# An antibody Fv against a DUF6086 family protein from Actinoplanes

Target sequence: MTYVFFVDDAEGRTVWSPVSTAGALFTGMVKVVADVDDVPTGLTARADDLHAIDPERFEAFVRRGLSAYASTNHGKIRLALEGVLPTATVLLERCGRPLSPQHDEERTIMQRGQTLGMVW

Starting Fv, with heavy (H:) and light (L:) chains each numbered sequentially: VH: EVQLVQSGAEVKKPGESLNISCKASGYTFTDHYIAWVRQLPGKGLEWMGIINPRRSVTRYSPSFQGQVTISADKSISTAYLQWRSLKASDSAVYYCAREGNDESYLVLWGRGTLVTVSS VL: QSVLTQPPSVSGAPGQRVTISCAGSSSNIGGHLSVYWYQQLPGTAPKLLIYGNNKRPSGVPDRFSGSKSGTSASLAITGLQAEDEADYYCQSWDISLGPEEVFGTGTKVTVL

Folding the sequences together gives this model.
Amino acid sequence: MTYVFFVDDAEGRTVWSPVSTAGALFTGMVKVVADVDDVPTGLTARADDLHAIDPERFEAFVRRGLSAYASTNHGKIRLALEGVLPTATVLLERCGRPLSPQHDEERTIMQRGQTLGMVW
Amino acid sequence: EVQLVQSGAEVKKPGESLNISCKASGYTFTDHYIAWVRQLPGKGLEWMGIINPRRSVTRYSPSFQGQVTISADKSISTAYLQWRSLKASDSAVYYCAREGNDESYLVLWGRGTLVTVSS
Amino acid sequence: QSVLTQPPSVSGAPGQRVTISCAGSSSNIGGHLSVYWYQQLPGTAPKLLIYGNNKRPSGVPDRFSGSKSGTSASLAITGLQAEDEADYYCQSWDISLGPEEVFGTGTKVTVL
């Protein structure tokens, strides 16, 4: 009933252990967002409930998403990214790669991530 | 078609080095993790460690950390298990296995490499 | 070092049902990590029987079934046949120090 997200490195440190519904929604939404731009997500399923995070690819994905969020005028695109970016920025921070917001929009959505109470 | 071909049986003496191989074919080597599993004579399966061939990231079971080296050569789609100095207790069958992700691909096992270390 | 505990052996007559237990802990099966089962015929590589706790790959008969409850898993073989005589291993992931695969101790199934 629990997904596990861990850093793909020699330590394999767990950074998020959501209930399966939350984990499945997040990985699915990340894949949809990434497919629109044909870029890697940085997430690799090792099993249906075990997911490795490539820190470099995931950082690139998150940075691209933040930039798109700050620059888009499209309400539906902004709403879709709001379903992904708060969680994604927390995960990236837990991977040891905190980001500095470049725009007010980025700061707001990253701050929303800090209030999610995401289980380790 | 989709397979892991392991190198042939080895007969070695204690103190010798060894490098056994696991060549992948029929799929994109860098998209999947490769695990190594030891089976001592008459005993069960023991996970030794794993490699992500794309990133060259390895993790080892604590029991095998420092005892062996896992590596990969992307240019020939091959993973390796290496010893610097073999012991008689290393006599076993060694399997490589490509991990599945339970969505698109299931686990794939090599046929095993028998290593015999005798004085 | 974490291991999944299985009975060393079980036996049954042809047509009978046998079950193989796989006892884990909160850092593996009890952490809701998926359970896999492998069949190993003598002198051969392991073959996947069950993945994702209870799913069968194509070609595995439905007389093999998996289940999981709490910190334990179980493989059931109904309609036991002579070719089922083999070693059986459960496998899961253990996250106590970082994800690593952990195998069960193995069970020899004997067909009487």
């Amino acid at each position: 009933m629990t997904y596990v997200f861990f850093v793909d490195d020699a330590e394999g440190r767990t950074v998020w252990s959501p209930v399966s519904t939350a984990g499945a929604l997040f990985t699915g939404m990340v894949k949809v967002v990434a497919d629109v731009d044909d870029v890697p997500t940085g997430l690799t399923a090792r099993a249906d409930d075990l997911h490795a995070i490539d820190p470099e690819r995931f950082e690139a994905f998150v940075r691209r998403g933040l930039s798109a969020y700050a620059s888009t005028n499209h309400g539906k695109i902004r709403l879709a990214l709001e379903g992904v970016l708060p969680t994604a920025t927390v995960l990236l921070e837990r991977c040891g790669r905190p980001l500095s917001p470049q725009h007010d929009e980025e700061r707001t959505i990253m701050q929303r991530g800090q209030t999610l109470g995401m289980v380790w | 078609e989709v397979q892991l071909v392991q190198s042939g049986a080895e007969v070695k003496k204690p103190g010798e080095s060894l490098n056994i191989s696991c060549k992948a074919s029929g799929y994109t080597f860098t998209d999947h993790y490769i695990a190594w599993v030891r089976q001592l004579p008459g005993k069960g399966l023991e996970w030794m460690g794993i490699i992500n061939p794309r990133r060259s990231v390895t993790r080892y079971s604590p029991s095998f950390q420092g005892q062996v080296t896992i590596s990969a050569d992307k240019s020939i789609s091959t993973a390796y298990l290496q010893w610097r100095s073999l012991k008689a207790s290393d006599s076993a069958v060694y399997y490589c296995a490509r991990e599945g992700n339970d969505e698109s691909y299931l686990v794939l096992w090599g046929r095993g490499t028998l290593v015999t270390v005798s004085s | 070092q974490s291991v999944l505990t299985q009975p060393p052996s079980v036996s049954g007559a042809p047509g009978q049902r046998v079950t193989i237990s796989c006892a884990g802990s909160s850092s593996n099966i009890g952490g809701h990590l998926s359970v896999y089962w492998y069949q190993q015929l003598p002198g051969t590589a392991p073959k996947l029987l069950i993945y994702g706790n209870n799913k069968r790959p194509s070609g595995v008969p439905d007389r093999f079934s998996g289940s999981k409850s709490g910190t334990s898993a179980s493989l059931a073989i109904t309609g036991l046949q002579a070719e089922d005589e083999a070693d059986y291993y459960c496998q899961s992931w253990d996250i106590s120090l970082g994800p690593e695969e952990v195998f069960g101790t193995g069970t020899k199934v004997t067909v009487l």

All structures and binding effects here are computed predictions, not measurements.

## The light chain around target Asp49 and Leu50

The first variant swaps L:serine 34 to isoleucine and L:glycine 98 to arginine, and is predicted to be a much weaker binder than its parent, the starting sequence. The backbone of L:Ser34 hydrogen bonds to target Asp49 (unprefixed residues are always the target's), while L:Gly98 just brushes Glu11 and Gly12. Both swaps add bulk, but the variant finds no reliable binding pose, so we cannot tell which is at fault.

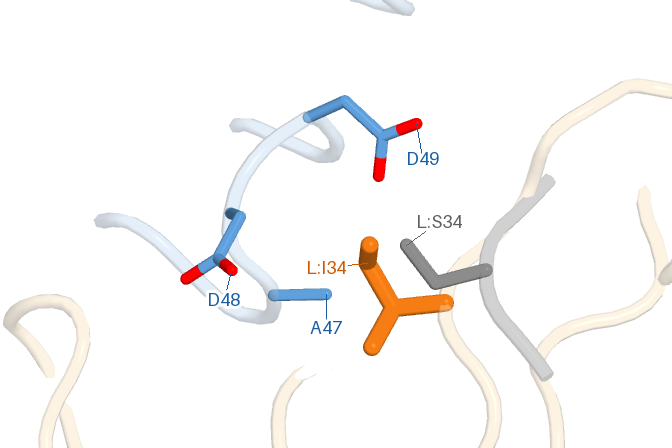
L:Ser34 to isoleucine near Ala47, Asp48 and Asp49, with the old side chain gray, the new one orange and the target blue. Only one of the repeated predictions is pictured each time, with dashes for its possible hydrogen bonds; only those that persist from model to model count as bonds in the text.

With L:tryptophan 93 to isoleucine, predicted affinity is far lower than the parent's. The indole in CDR-L3 rests against both Arg46 and Leu50, whereas isoleucine reaches only Leu50. L:Glu101 gains a salt bridge to Arg46, but H:Tyr33 loses its packing against Asp8. A broad, flat ring probably covers this surface in a way that a short, branched chain cannot.

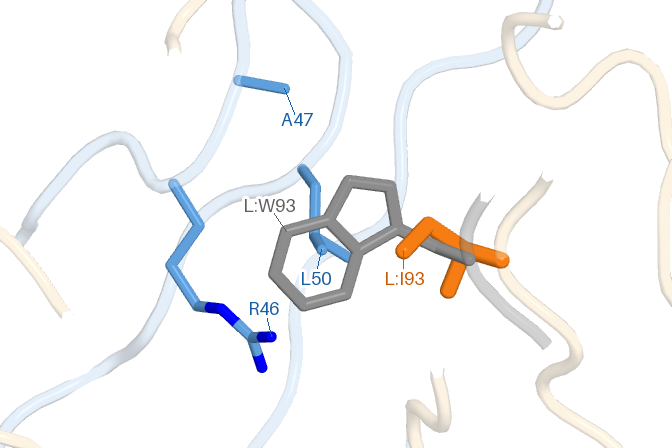
L:Trp93 to isoleucine beside Arg46, Ala47 and Leu50.

## The heavy chain's charged contacts

Swapping H:arginine 54 to threonine and H:aspartate 102 to glutamate probably impairs binding severely. H:Arg54 forms a salt bridge with Asp54 and lies against Arg57, despite their like charges; threonine gives up the bridge and hardly reaches Arg57. In CDR-H3, the longer acid at H:102 moves from Asp48 to Ala45. The lost bridge is a plausible cause, although the swaps are not separated.

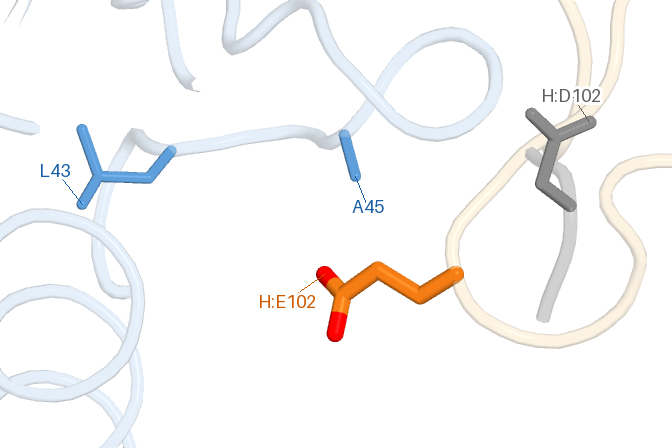
H:Asp102 to glutamate near Leu43 and Ala45, with the old binder laid onto the new pose.

Against the parent sequence, the variant with H:arginine 55 to lysine and H:glutamate 99 to arginine loses heavily on predicted affinity. H:Arg55 bridges Asp8 and Asp54 and hydrogen bonds to the Asp8 backbone, while H:Glu99 pairs with Arg46. No dependable pose emerges. Lysine lacks arginine's forked hydrogen-bonding group, and the reversal at H:99 would face Arg46 with its own charge, so either could be responsible.

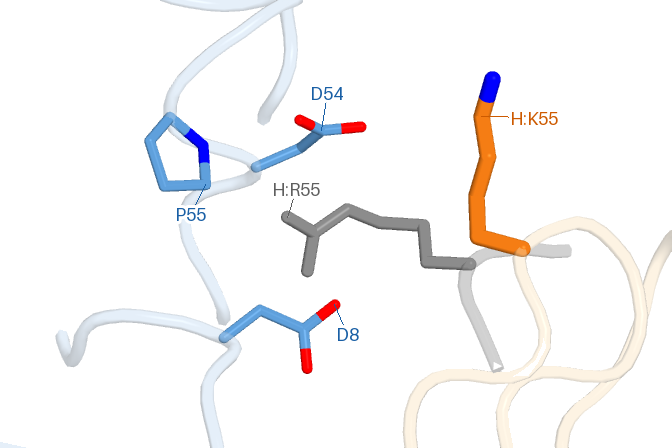
H:Arg55 to lysine near Asp8, Asp54 and Pro55, with the variant laid onto the earlier design's pose.

## CDR-L1 and the target's N-terminus

With H:leucine 106 to aspartate and L:leucine 33 to aspartate, the modelled association improves, and this variant becomes the parent sequence. Neither residue at H:106 makes a lasting target contact. L:Leu33 only grazes Val4, Asp49 and Leu50, but the aspartate settles against Met1 and bonds through its backbone to Asp49, despite the nearby like charge.

Elsewhere, L:Gly31 gains a backbone hydrogen bond to Thr2, and H:Asp102 escapes the repulsion of Asp48 and bonds to the Ala45 backbone. Packing of L:His32 on Met1 and H:Tyr33 on Asp8 is lost. The benefit may come from this general resettling, and neither swap can claim it alone.

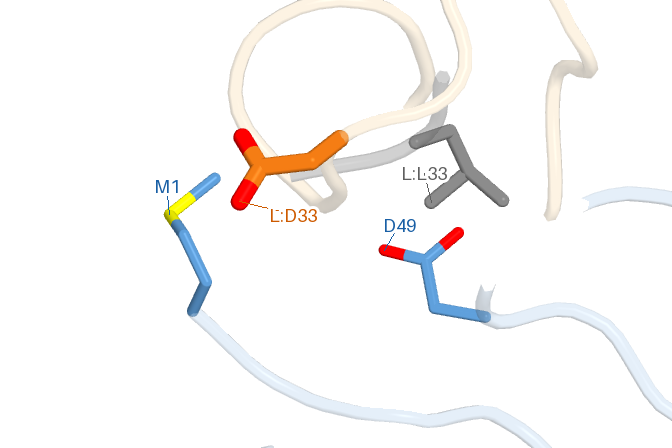
L:Leu33 to aspartate beside Met1 and Asp49, with the old binder laid onto the new pose.

With L:glycine 31 to phenylalanine, the binder is predicted to grip the target better, and the swap joins the parent sequence. Glycine offers only its backbone hydrogen bond to Thr2. Phenylalanine bonds to Thr2 backbone to backbone and lays its ring across Thr2, Val4 and Ser17, probably burying surface that glycine leaves uncovered.

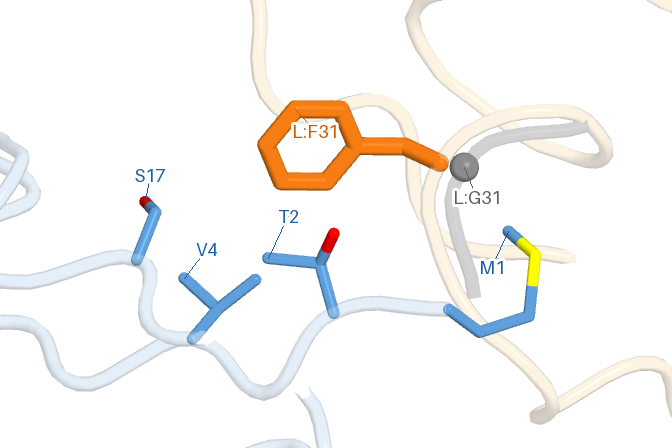
L:Gly31 to phenylalanine among Met1, Thr2, Val4 and Ser17.

## The CDR3 loops and their neighbours

Changing L:proline 99 to arginine gives a far weaker predicted binder than the parent sequence. Proline sits against Phe6. Arginine keeps that contact, reaches Leu50 and hydrogen bonds to Thr14, yet across the interface H:Arg59 loses its packing against Asp9, Glu11 and Gly12. The long, charged side chain may disturb that neighbouring contact, or CDR-L3 may need proline's rigidity.

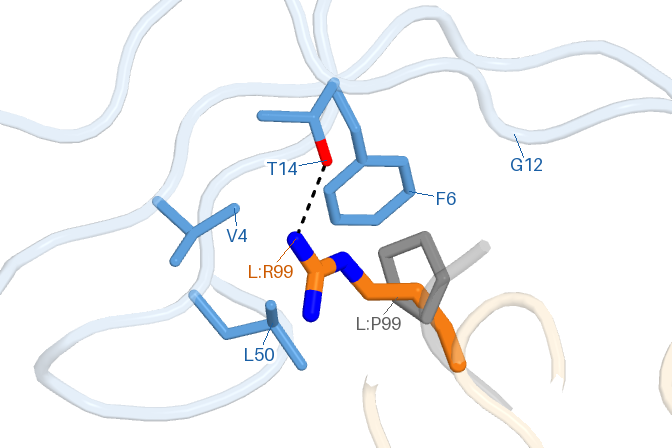
L:Pro99 to arginine among Val4, Phe6, Gly12, Thr14 and Leu50.

For H:asparagine 101 to leucine with L:proline 99 to phenylalanine, computed affinity is much lower than the parent's. H:Asn101 merely skims Ala45, and leucine holds no contact. L:Phe99 spreads over Val4, Phe6 and Leu50, an apparently good hydrophobic match. However, H:Arg59 lets go of Asp9, Glu11 and the Ala10 backbone and ends up near the positive Arg46. Extra packing at one position may be paid for at another.

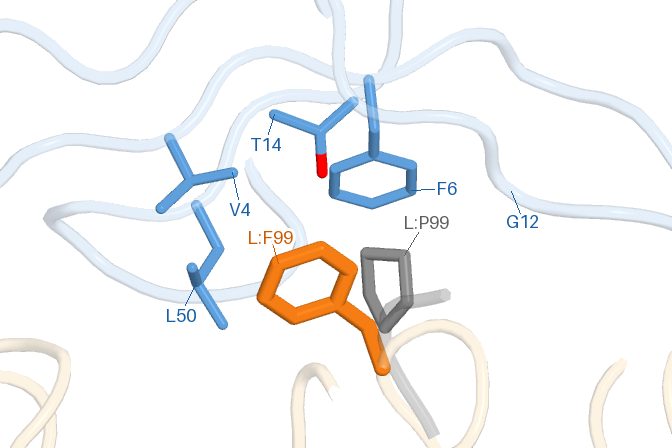
L:Pro99 to phenylalanine among Val4, Phe6, Gly12, Thr14 and Leu50.

Swapping H:tyrosine 105 to glutamine and L:histidine 32 to phenylalanine probably impairs binding. H:Tyr105 lies against Ala47 and Asp48 and hydrogen bonds to the latter, which glutamine scarcely reaches. L:Phe32 extends histidine's contact with Leu50 to Val4 and Asp49, while H:Arg59 slips off Glu11. The added light-chain packing may not make up for the lost hold on Asp48.

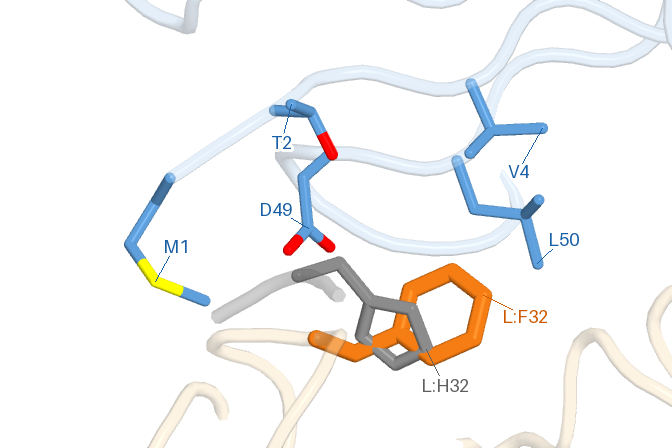
L:His32 to phenylalanine near Met1, Thr2, Val4, Asp49 and Leu50.

## The patch around Thr2 and Val4

Against the parent sequence, the L:phenylalanine 31 to tyrosine variant roughly ties on predicted affinity, and phenylalanine stays. Tyrosine preserves the backbone bond to Thr2 and the packing on Thr2 and Val4, and now meets Ser17 with a hydrogen bond. That bond may only repay the cost of taking the hydroxyl out of water, which suggests that the ring does the useful work.

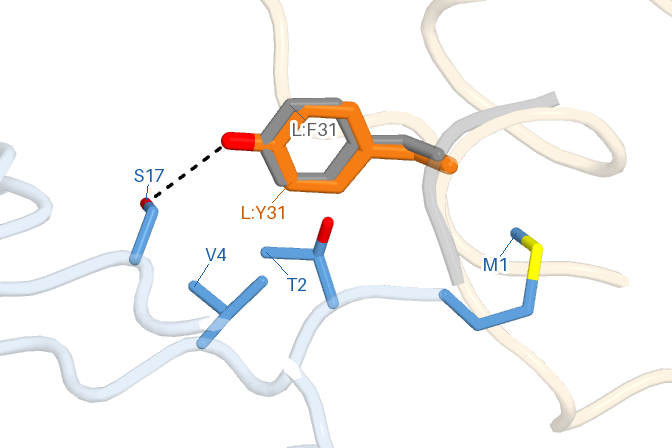
L:Phe31 to tyrosine among Met1, Thr2, Val4 and Ser17.

With L:phenylalanine 31 to asparagine and L:proline 99 to serine, the modelled association deteriorates. Asparagine adds hydrogen bonding to Thr2 but gives up the ring's packing on Thr2, Val4 and Ser17. Serine still touches Phe6, yet H:Arg59 again loses Glu11 and the Ala10 backbone. The result fits a preference for both the aromatic ring and the proline, without telling us which matters more.

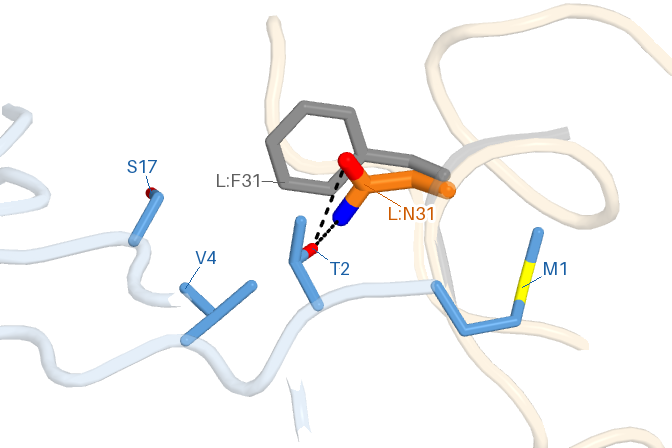
L:Phe31 to asparagine among Met1, Thr2, Val4 and Ser17.

## The Asp8 loop and the Leu43 to Asp49 stretch

With H:asparagine 52 to threonine and L:glycine 30 to glutamate, the binder is expected to grip the target far worse. H:Asn52 hydrogen bonds to Asp8, and the shorter threonine makes only glancing contact. L:30 stays on the fringe of Met1 either way. The missing Asp8 bond is the obvious suspect, but replacing glycine could also strain CDR-L1, where L:His32 trades Leu50 for a hydrogen bond to Asp49.

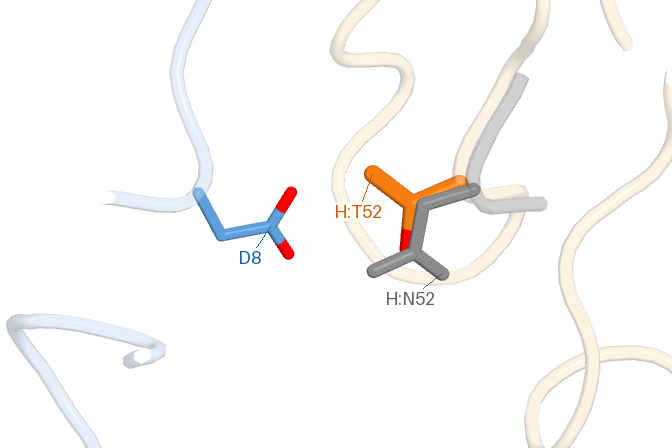
H:Asn52 to threonine beside Asp8.

The variant with H:arginine 59 to tyrosine and H:aspartate 102 to leucine is a much weaker predicted binder than the parent sequence. H:Arg59 runs along the loop from Asp9 to Gly12 and bonds to the Ala10 backbone. Tyrosine instead packs against Phe6 and Gly12 and bonds to Asp8 and the Asp9 backbone, while H:Arg55 loses its salt bridge to Asp8. H:Leu102 touches Leu43 and Ala45, but its side chain cannot keep aspartate's bond to the Ala45 backbone. The new contacts seem a poor exchange for these polar ones.

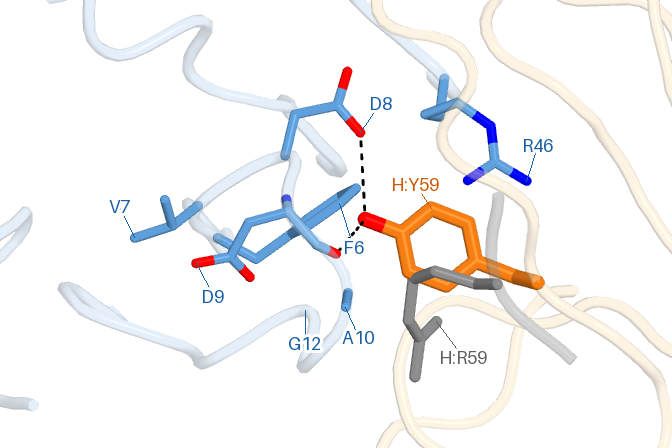
H:Arg59 to tyrosine near Phe6, Asp8, Asp9, Ala10, Gly12 and Arg46.

For H:tyrosine 105 to histidine with L:glutamate 100 to valine, predicted affinity is higher, and both swaps pass into the parent sequence. Histidine keeps the hydrogen bond to Asp48 that glutamine failed to make, though it sheds tyrosine's packing on Ala47 and Asp48. L:100 has no persistent target contact before or after. The contacts do not explain the gain; removing a negative charge from a binder facing so many acids is one possibility.

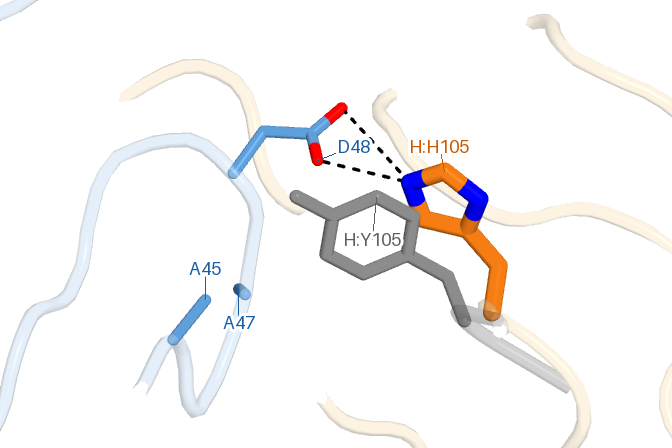
H:Tyr105 to histidine near Ala45, Ala47 and Asp48.

Swapping H:arginine 55 to glycine and H:arginine 59 to glutamate probably impairs binding a great deal. Glycine abandons the salt bridges to Asp8 and Asp54. Glutamate hovers at the edge of Asp9, Ala10 and Arg46, without arginine's bonds to the Ala10 and Glu11 backbone. The H:Arg54 bridge to Asp54 and the L:Phe31 backbone bond to Thr2 also go, suggesting that stripping positive charge from this acidic site unsettles the whole interface.

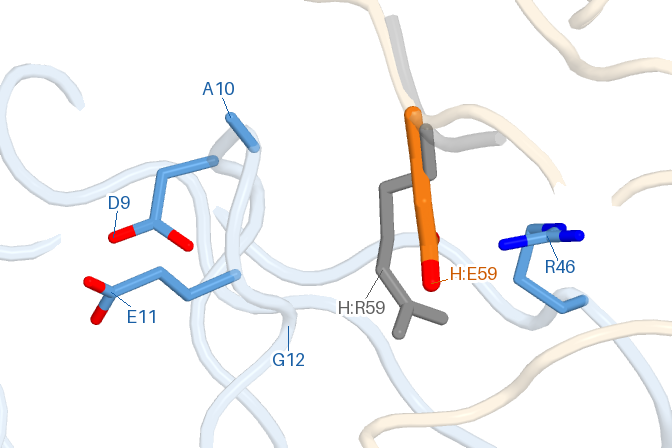
H:Arg59 to glutamate near Asp9, Ala10, Glu11, Gly12 and Arg46.

Against the parent sequence, H:threonine 58 to phenylalanine with L:aspartate 33 to lysine loses by a wide margin on predicted affinity. H:58 is peripheral with either side chain, just grazing Ala10. Lysine at L:33 might look like the natural partner for Asp49, but it forms no salt bridge and loses both the backbone bond to Asp49 and the packing on Met1. H:His105 also releases Asp48. Loop shape may matter more here than charge, though H:Phe58 could share the blame.

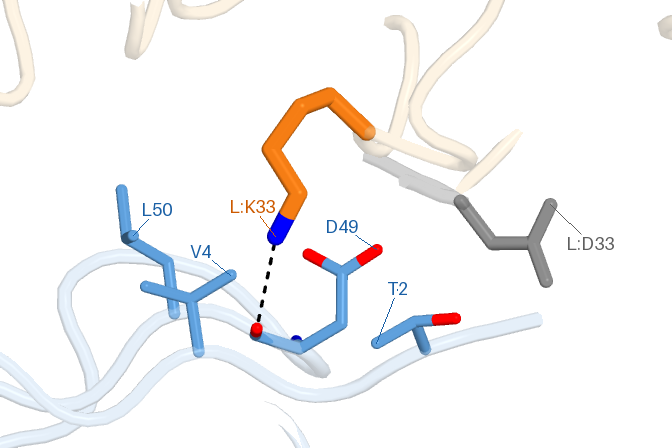
L:Asp33 to lysine near Thr2, Val4, Asp49 and Leu50, with the old binder laid onto the new pose.

With H:aspartate 102 to threonine, the modelled association seems to hold, and the parent sequence is kept. Threonine loses the packing on Thr44 and Ala45 but retains the hydrogen bond to the Ala45 backbone. A small polar group able to make that bond appears sufficient, with no need for a charge.

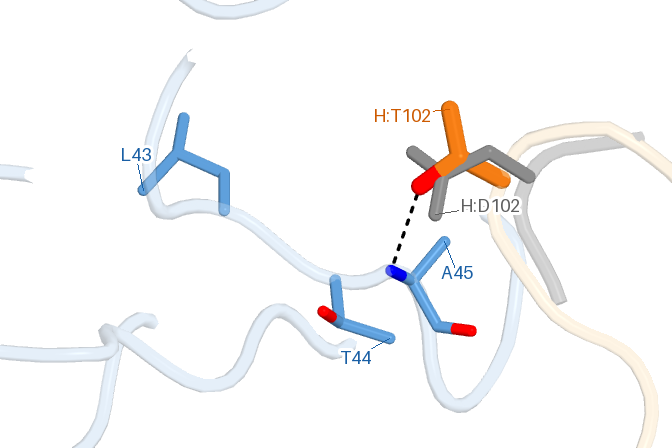
H:Asp102 to threonine near Leu43, Thr44 and Ala45.

## What the target asks of a binder

The best design overall carries H:His105, H:Asp106, L:Phe31, L:Asp33 and L:Val100, and is predicted to bind far better than the start, with a confidently modelled interface.

Final sequence: VH: EVQLVQSGAEVKKPGESLNISCKASGYTFTDHYIAWVRQLPGKGLEWMGIINPRRSVTRYSPSFQGQVTISADKSISTAYLQWRSLKASDSAVYYCAREGNDESHDVLWGRGTLVTVSS VL: QSVLTQPPSVSGAPGQRVTISCAGSSSNIGFHDSVYWYQQLPGTAPKLLIYGNNKRPSGVPDRFSGSKSGTSASLAITGLQAEDEADYYCQSWDISLGPVEVFGTGTKVTVL

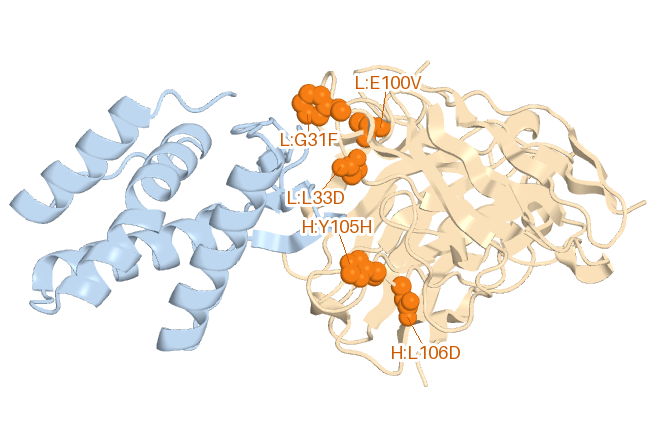
The whole final complex, with the target pale blue, the binder pale orange and the side chains that differ from the start as orange spheres.

On the heavy chain, the predictions favor a positive, hydrogen-bonding CDR-H2 against the target's acidic loops: H:Arg54 and H:Arg55 at Asp54, H:Arg55 and H:Asn52 at Asp8, and H:Arg59 along Asp9 to Gly12. Arg46 is met by the acids H:Glu99 and L:Glu101. A small polar residue at H:102 suits the Ala45 backbone, and a hydrogen-bond donor with enough reach at H:105 suits Asp48. Much of this evidence comes from paired swaps, so it supports the network more firmly than any one member.

On the light chain, they favor phenylalanine or tyrosine at L:31 over Thr2 and Val4, tryptophan at L:93 against Leu50, and proline at L:99 against Phe6, with L:Asp33 holding Met1 and Asp49. They argue against shrinking those aromatic rings, replacing the proline, or removing the CDR-H2 arginines, and against assuming that extra packing or an opposite charge will help when it costs an existing contact.